Fitting a helical minibinder to the ribosomal silencing factor RsfS

A surface that mixes aromatic rings, aliphatic side chains and exposed backbone makes competing demands on a binder. Nonpolar groups gain from being covered, whereas polar groups pay for the water they lose unless they find a new hydrogen-bond partner. Such a surface spans helices, strands and loops on the ribosomal silencing factor RsfS from Cyanobacteriota, the target of the 85-residue minibinder examined here. All structures are modeled, and every statement about binding is a prediction drawn from those models, not a measurement.

The target sequence is: MPDYTHSTPLAPSTVSTAVQTERSSPDQTRELALTIARAAEDRKGAEITILRVEEISYLADYFVIATGFSNVQVRAISRSIQDKVEEEWQRYPIRVEGLSEGNWVLQDYGEIIVHIFMPQEREFYNLEAFWGHAERIDFSPYPSMK

The starting binder sequence is: MNKKEQVEAKGQKLLDKVHDELGKPFAEKAFKTFLDILAGNIEYLVAGKGENSPESKDLLRKALKELEELAEMYIKFFKEKQAAQ

Computed backbone of the complex, before any changes:
């Protein structure tokens, strides 16, 4: 029978993860997006961008987009985000895609979708232009983040 | 079909169109990923509102429209990018 149901720390399973029936409040969701952005910065993610899409998309409330310059760095950023969100929020992604290739990793937290791209893939998919009218949440105001 | 399945069915038709128009694995992967996310999010939202409620029917209509717009924008964007070379 399928092995994707066994517990493994590297592959979150929808079978082993309880369905999250309660999502964060709007203020908590914004703070979760900032936590994700800090975790990306901890692993030297570049061009970290938070888009508030709550009023313009049924995909999520926020996108967090970051760039890594190698497959290894993209995977490291992804791991940093998962570890920090688990540690500080006790949250796990509903799905993680693209991790083995490392060109574009997507983490779906429900109300937040995280996109970690290599530069060519970020330019190719051009999500920021696609949702170019979304509010950008300023990550720089945190004093330790300048 | 429930609302999630309706998103998935429409989404598959749109994915086929993206494939036929572009034939680009990355564009197809991106659209498929958004389709799966949208279908799951619709399932979550419908569970909170009731499958056959007016709110769920309106939500489905808007979700299908967004999915169609994403497919059209991907096709238009990549054709324009290729033509600009």
């Amino acid at each position: 029978m399928p092995d994707y149901t066994h517990s493994t720390p590297l592959a979150p399973s929808t079978v082993s993860t309880a369905v999250q029936t309660e999502r964060s409040s709007p203020d908590q969701t914004r703070e979760l997006a900032l936590t994700i952005a800090r975790a990306a910065e901890d692993r030297k993610g570049a061009e970290i961008t938070i888009l508030r899409v709550e009023e313009i998309s049924y995909l999520a409330d926020y996108f967090v987009i970051a760039t890594g310059f190698s497959n290894v760095q993209v995977r490291a950023i992804s791991r940093s985000i998962q570890d920090k969100v688990e540690e500080e929020w006790q949250r796990y992604p509903i799905r993680v895609e693209g991790l083995s290739e490392g060109n574009w990793v997507l983490q779906d937290y429900g109300e937040i979708i995280v996109h970690i791209f290599m530069p060519q893939e970020r330019e190719f998919y051009n999500l920021e232009a696609f949702w170019g009218h979304a509010e950008r949440i300023d990550f720089s105001p945190y004093p330790s983040m300048k | 079909m429930n609302k999630k399945e309706q998103v998935e069915a429409k989404g598959q038709k749109l994915l086929d169109k993206v494939h036929d128009e572009l034939g680009k694995p990355f564009a197809e992967k991106a659209f498929k990923t958004f389709l799966d996310i949208l279908a799951g999010n619709i399932e979550y939202l419908v569970a909170g509102k009731g499958e056959n409620s007016p709110e769920s029917k309106d939500l489905l209509r808007k979700a299908l429209k967004e999915l169609e717009e994403l497919a059209e924008m991907y096709i238009k964007f990549f054709k324009e990018k290729q033509a600009a070379q």

The binder meets RsfS with its second and third helices. Along the second, Phe26 and Ala30 lie against target Tyr125, while Phe34, Ile37 and Leu38 gather around target Leu59. Along the third, Lys62 and Glu66 meet the loop bearing target Tyr58, and Leu70, Met73 and Tyr74 cover target Phe130. Each variant is made from the running best, initially this starting design, and compared with it.

Ala30Asp is expected to hurt binding. The alanine methyl group on the second helix rests against target Tyr125, and with aspartate in its place the model gives no reliable bound arrangement. A larger, charged group probably fits poorly so close to the ring. The starting design remains the running best.

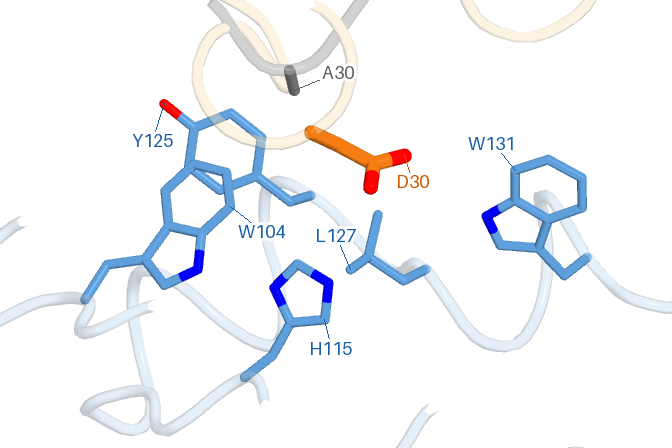
Ala30Asp is shown with the old side chain in gray, the new one in orange, and target Trp104, His115, Tyr125, Leu127 and Trp131 in blue. Here and below, any dashes link polar atoms that lie close in one sampled model; some don't hold up in repeat predictions, and the text doesn't count them.

For Lys24Val/Phe77Tyr, predicted binding is essentially unchanged. Binder position 24 lies in a loop and makes no persistent target contact with either side chain. On the third helix, Tyr77 keeps the phenylalanine's contact with target Asn126 and adds a hydrogen bond to it, which may merely replace one made with water. Neither mutation is kept.

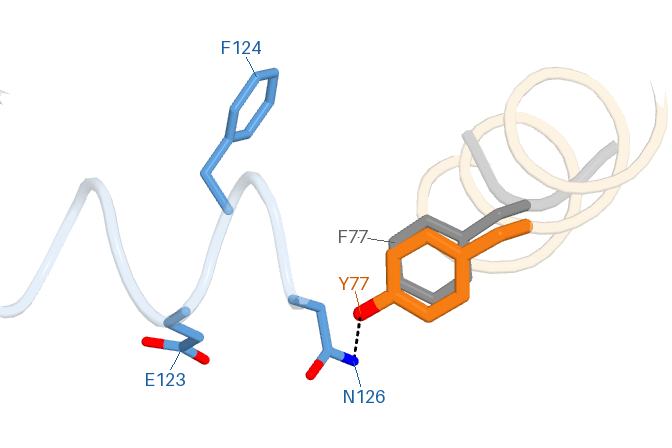
Phe77Tyr is shown beside target Glu123, Phe124 and Asn126.

Leu70Ala, on the third helix, is expected to hurt and is set aside. Leucine lies against target Phe130 and Trp131, whereas the alanine variant cannot be placed on the target with confidence. The likely cost is the loss of nonpolar bulk that reaches these rings.

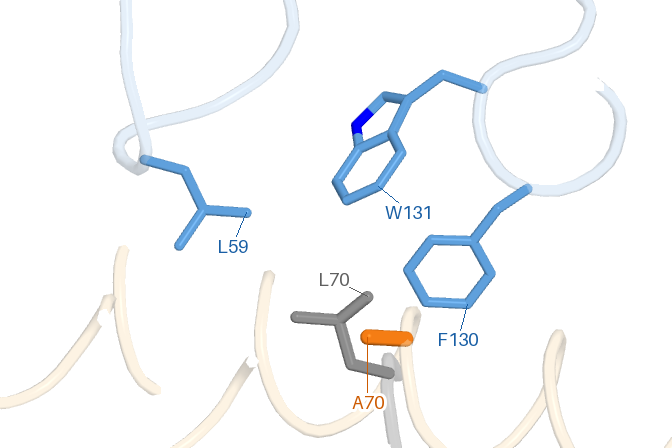
Leu70Ala is shown with target Leu59, Phe130 and Trp131.

Tyr44Arg, on the second helix, is expected to help and becomes the running best. Tyrosine forms a hydrogen bond to the backbone of target Thr21, while arginine has no consistent partner in this model. Elsewhere, binder Phe34 gains a contact with target Trp104. The binder may settle a little differently, but the contacts at position 44 do not explain the gain.

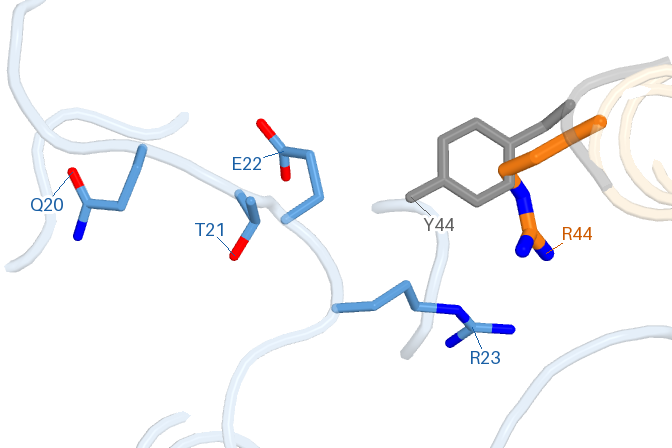
Tyr44Arg is shown near target Gln20, Thr21, Glu22 and Arg23.

The pair Phe26Pro/Ala63Ile is expected to help. In the running best, Phe26 touches target Glu121 and Tyr125; proline instead lies against Phe124 and Tyr125, and its backbone forms a hydrogen bond to Tyr125. Proline often disrupts helices but is better tolerated near their beginning, where this one sits. On the third helix, Ala63 only grazes target Tyr58, whereas the larger isoleucine rests against it. Binder Phe34 loses its contact with target Trp104. Either mutation could account for the benefit, and both are carried forward with Arg44.

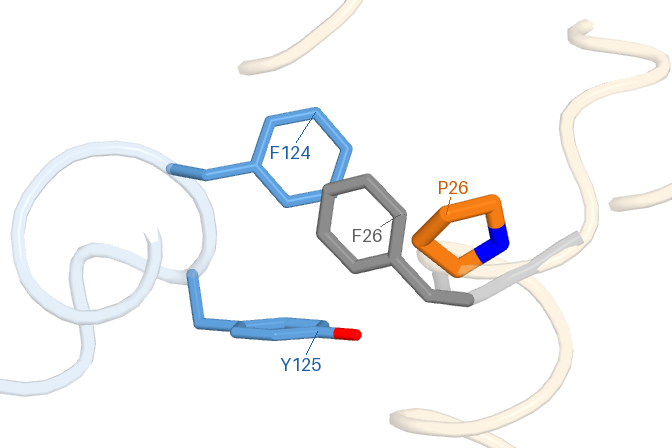
Phe26Pro is shown with target Phe124 and Tyr125, the old binder superimposed on the new pose.

Gly48Ala makes no appreciable difference to the prediction and is not retained. Neither residue at this second-helix position engages the target steadily. Binder Arg44 gains a contact with target Ile94, while binder Phe34, Ile37 and Ile63 lose theirs with target His115, Arg95 and Tyr58, respectively, with no evident net effect.

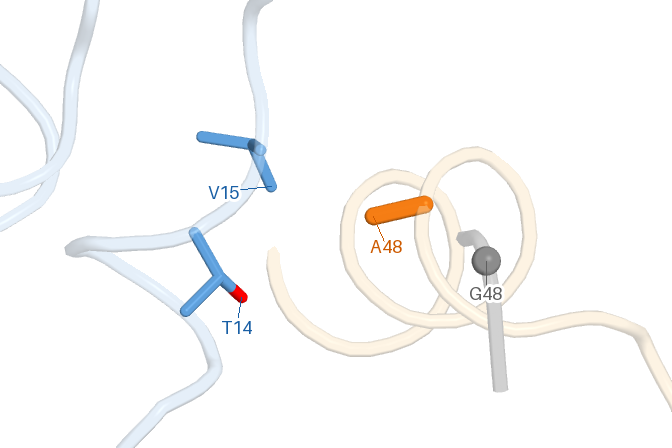
Gly48Ala is shown near target Thr14 and Val15, with the old binder overlaid on the new pose.

Ile37Gln is expected to hurt greatly. From the second helix, isoleucine contacts target Leu59, Arg95, Leu106 and Ile113, a largely aliphatic patch, and the glutamine variant yields no dependable model of the complex. An amide would presumably give up water here without finding adequate partners in return. Ile37 stays.

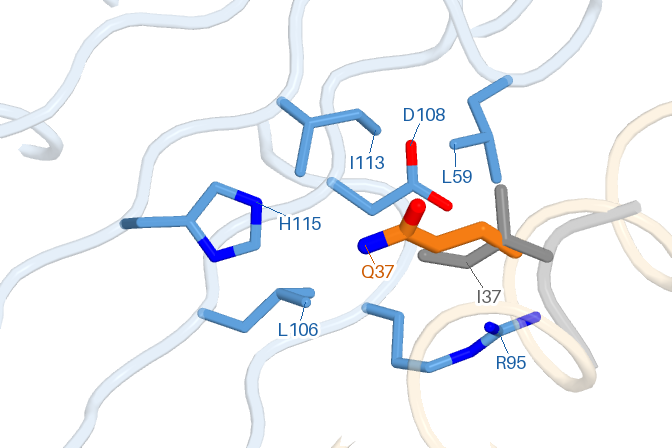
Ile37Gln is shown among target Leu59, Arg95, Leu106, Asp108, Ile113 and His115.

Together, Asn41Tyr/Met73Thr are expected to hurt severely, and neither is kept. Asn41, on the second helix, forms hydrogen bonds to the backbone of target Tyr58 and Leu59, whereas tyrosine only brushes target Arg23 and Tyr58. Threonine at binder position 73 still touches target Phe130, as methionine does. Binder Ile63 also loses target Tyr58, and binder Phe78 loses target Tyr125. Removing a compact amide matched to the loop backbone is a plausible cause, although the effects of the two mutations cannot be separated.

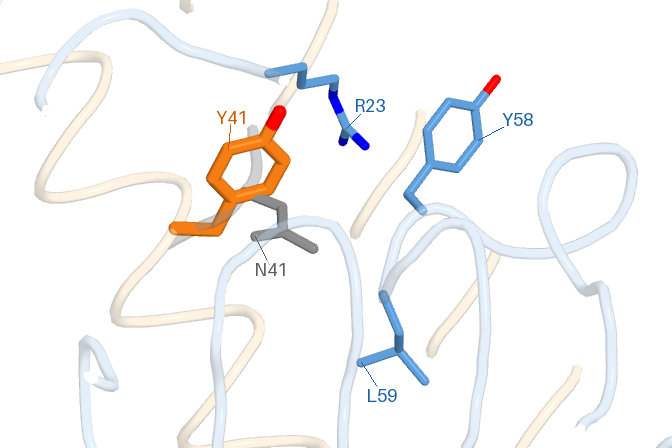
Asn41Tyr is shown with target Arg23, Tyr58 and Leu59.

With Lys62Met, binding is expected to stay about the same. Both side chains lie against target Tyr58, which suggests that this third-helix contact depends on the hydrocarbon stem of lysine more than on its charge. The running best keeps lysine.

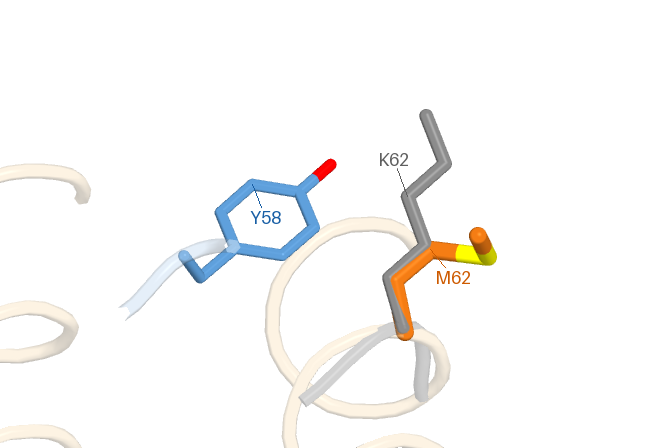
Lys62Met is shown beside target Tyr58.

Glu66Ser/Leu70Ile is expected to hurt by a wide margin. Glu66 rests on target Ser57 and forms hydrogen bonds to it and to the backbone of Tyr58; the shorter serine holds no lasting contact. Isoleucine at binder position 70 keeps target Phe130 but loses Trp131, perhaps because it branches closer to the backbone than leucine. Binder Ile37 also parts from target Arg95, and the binder's own Leu59 from target Tyr58. Both mutations appear to sacrifice reach, so neither can be blamed alone, and the pair is dropped.

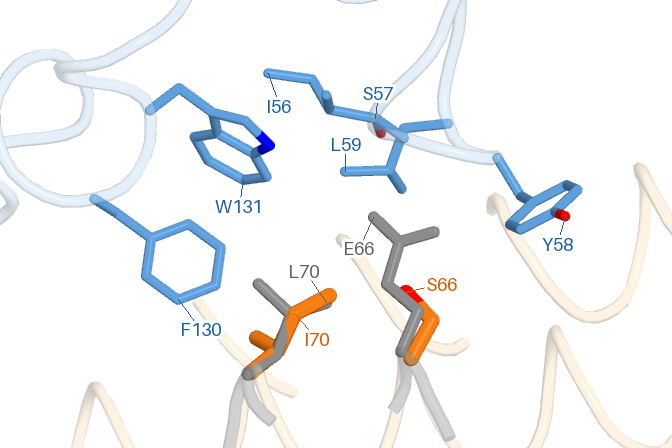
Glu66Ser/Leu70Ile is shown with target Ile56, Ser57, Tyr58, Leu59, Phe130 and Trp131.

Ile37Trp is expected to hurt substantially. Tryptophan keeps the partners of isoleucine and adds packing and a hydrogen bond with target Asp108. Binder Arg44 gains target Ile94 and a salt bridge to Asp108, and binder Glu66 gains target Leu59. However, binder Pro26 no longer rests on target Tyr125, binder Leu38 loses target Tyr58, and binder Asn41 loses its hydrogen bond to that tyrosine's backbone. The bulky indole seems to win local contacts by disturbing the fit of the rest of the helix. Isoleucine is retained.

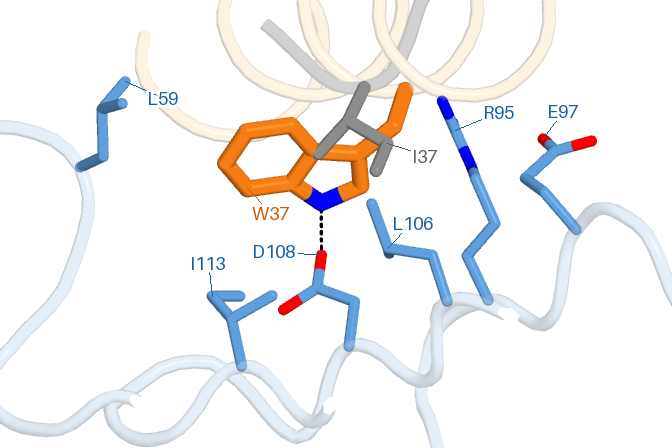
Ile37Trp is shown among target Leu59, Arg95, Glu97, Leu106, Asp108 and Ile113, the old binder superimposed on the new pose.

Glu66Gln is expected to hurt, so glutamate stays. Glutamine touches target Ser57 and Tyr58 and bonds to the backbone of Ile56 and Tyr58, but the hydrogen bond to Ser57 disappears, as does the contact between binder Ile37 and target Arg95. Since the two side chains are nearly equal in size, the result suggests that the carboxylate is the better partner for this loop.

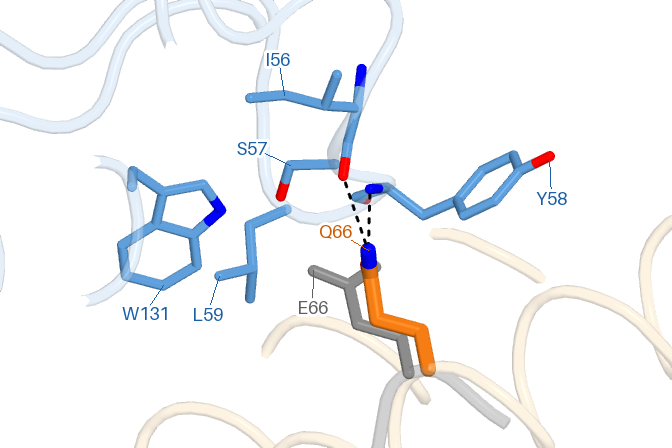
Glu66Gln is shown with target Ile56, Ser57, Tyr58, Leu59 and Trp131.

The charge reversal Glu69Lys is predicted to be neutral and is not adopted. Glutamate on the third helix only skims target Phe130, and lysine has no regular partner, consistent with a position at the margin of the site. Contacts elsewhere shift just as they do with Gly48Ala.

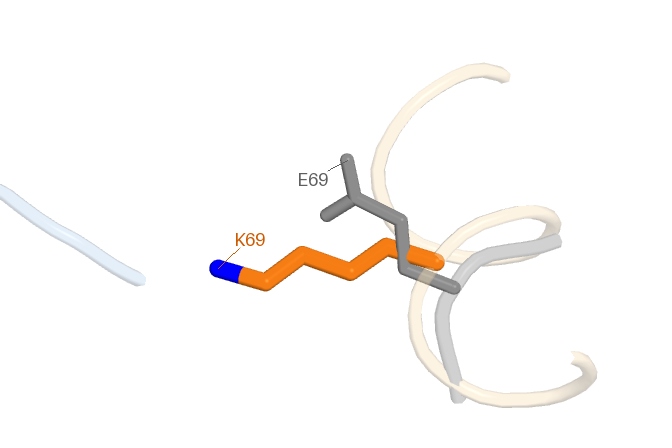
Glu69Lys is shown with no target residue near enough to be drawn.

Phe34Asp is expected to help greatly, and this variant becomes the running best. Phenylalanine on the second helix contacts target Leu59, His115, Leu127 and Trp131, of which aspartate keeps only Leu59. Binder Ala27, Arg44 and Glu66 gain packing against target Phe124, Ile94 and Tyr58, respectively. Meanwhile, binder Pro26 stops resting on target Tyr125, and binder Ile37 loses target Arg95 and Leu106. Removing the ring may let the helices seat differently, but placing a charge beside nonpolar residues is usually costly, and the contacts do not account for so large a gain.

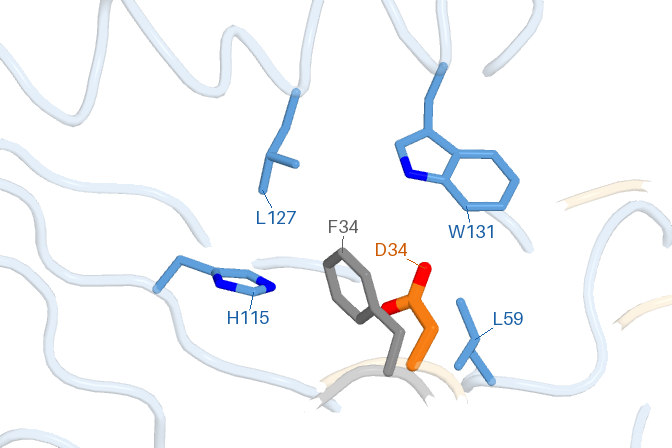
Phe34Asp is shown with target Leu59, His115, Leu127 and Trp131.

Pro26Met/Thr33Lys is expected neither to help nor to hurt. Methionine preserves proline's contact with target Phe124 and its backbone hydrogen bond to Tyr125, and adds packing against that tyrosine. Lysine keeps threonine's contact with target Trp104, reaches Leu106 and forms a salt bridge with Glu97. Binder Asp36, however, now lies close to the same glutamate, and their repulsion may offset the additions. Neither mutation is carried forward.

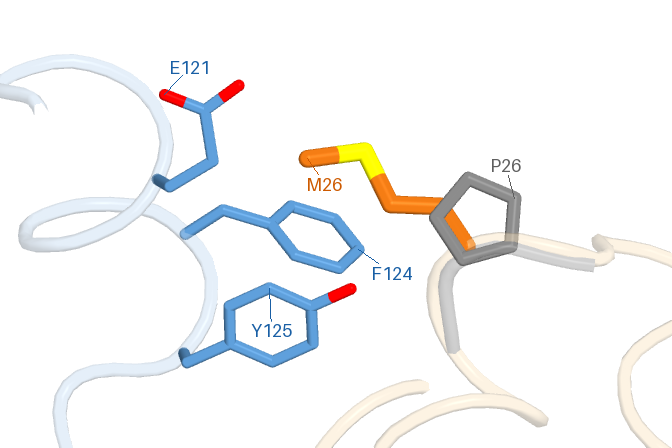
Pro26Met is shown beside target Glu121, Phe124 and Tyr125.

Leu45Trp leaves predicted binding much as it is. Leucine on the second helix touches target Val15, while tryptophan finds no stable contact. Binder Ala27 loses target Phe124, and binder Asp36 approaches the like-charged target Glu97. The Val15 contact appears to matter little, and the running best is unchanged.

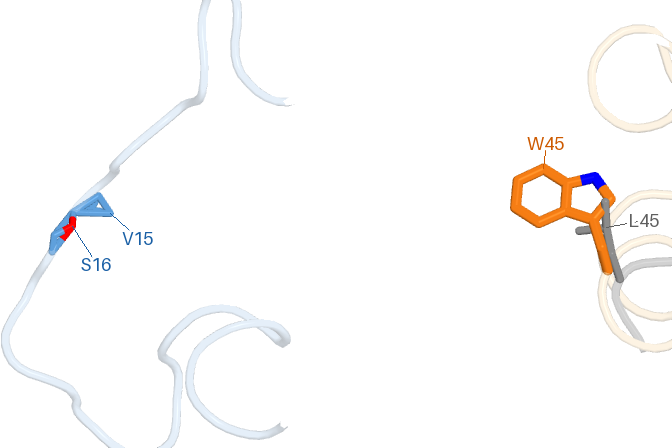
Leu45Trp is shown near target Val15 and Ser16.

Ile37Tyr is expected to hurt severely and is discarded. Isoleucine in the running best lies against target Leu59 and Ile113, and with tyrosine no trustworthy bound pose emerges. Taken with the glutamine and tryptophan variants, this suggests that the patch accommodates neither a polar amide nor a large aromatic ring.

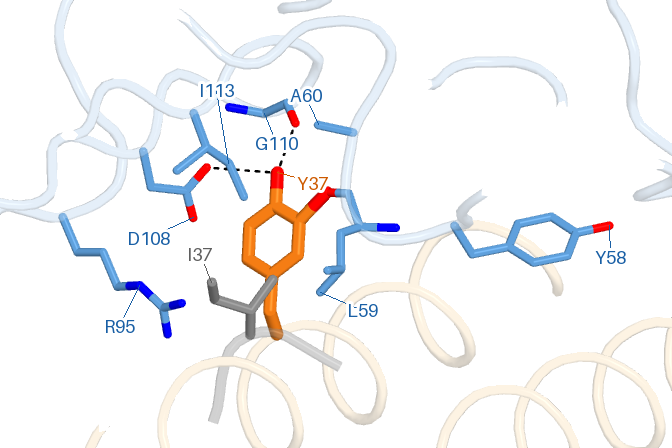
Ile37Tyr is shown among target Tyr58, Leu59, Arg95, Asp108 and Ile113.

The best design overall carries Phe26Pro/Phe34Asp/Tyr44Arg/Ala63Ile. It is predicted to bind far better than the starting design, and its interface is modeled with confidence.

Its sequence is: MNKKEQVEAKGQKLLDKVHDELGKPPAEKAFKTDLDILAGNIERLVAGKGENSPESKDLLRKILKELEELAEMYIKFFKEKQAAQ

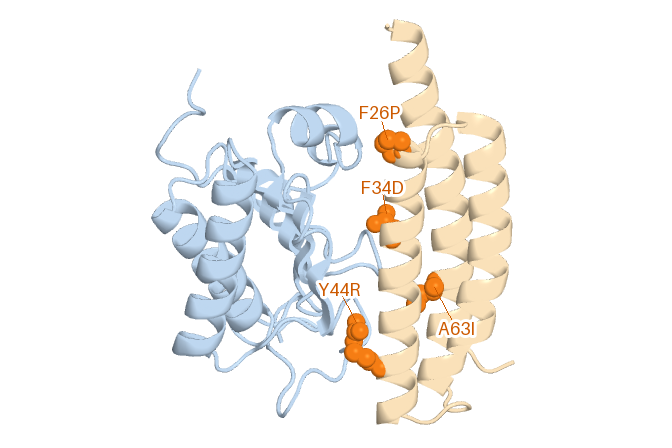
The whole final complex is shown with the target in pale blue, the binder in pale orange, and the side chains that differ from the start as orange spheres.

Against this target, the predictions favor closely fitted nonpolar side chains alongside polar groups matched to the loop from target Ser57 to Leu59. Binder position 37 is best served by compact, aliphatic isoleucine against target Leu59 and Ile113, position 70 by leucine reaching both target Phe130 and Trp131, and position 30 by small, uncharged alanine against target Tyr125. At the loop, they favor the carboxylate of binder Glu66 and probably the amide of Asn41, although the latter is changed only as part of a pair. They also prefer aspartate to phenylalanine at binder position 34 and arginine to tyrosine at 44, for reasons the contacts leave open, and they favor Pro26 and Ile63 taken together.

The changes to avoid, on these predictions, are an amide or aromatic side chain at binder position 37, aspartate at 30, a shortened side chain at 70 and loss of the carboxylate at 66. The mutations tried at 45, 48, 62 and 69 make little difference. Extra contacts are a poor guide on their own, since the models appear to favor side chains that suit the fit of both helices over those that simply touch more of the target.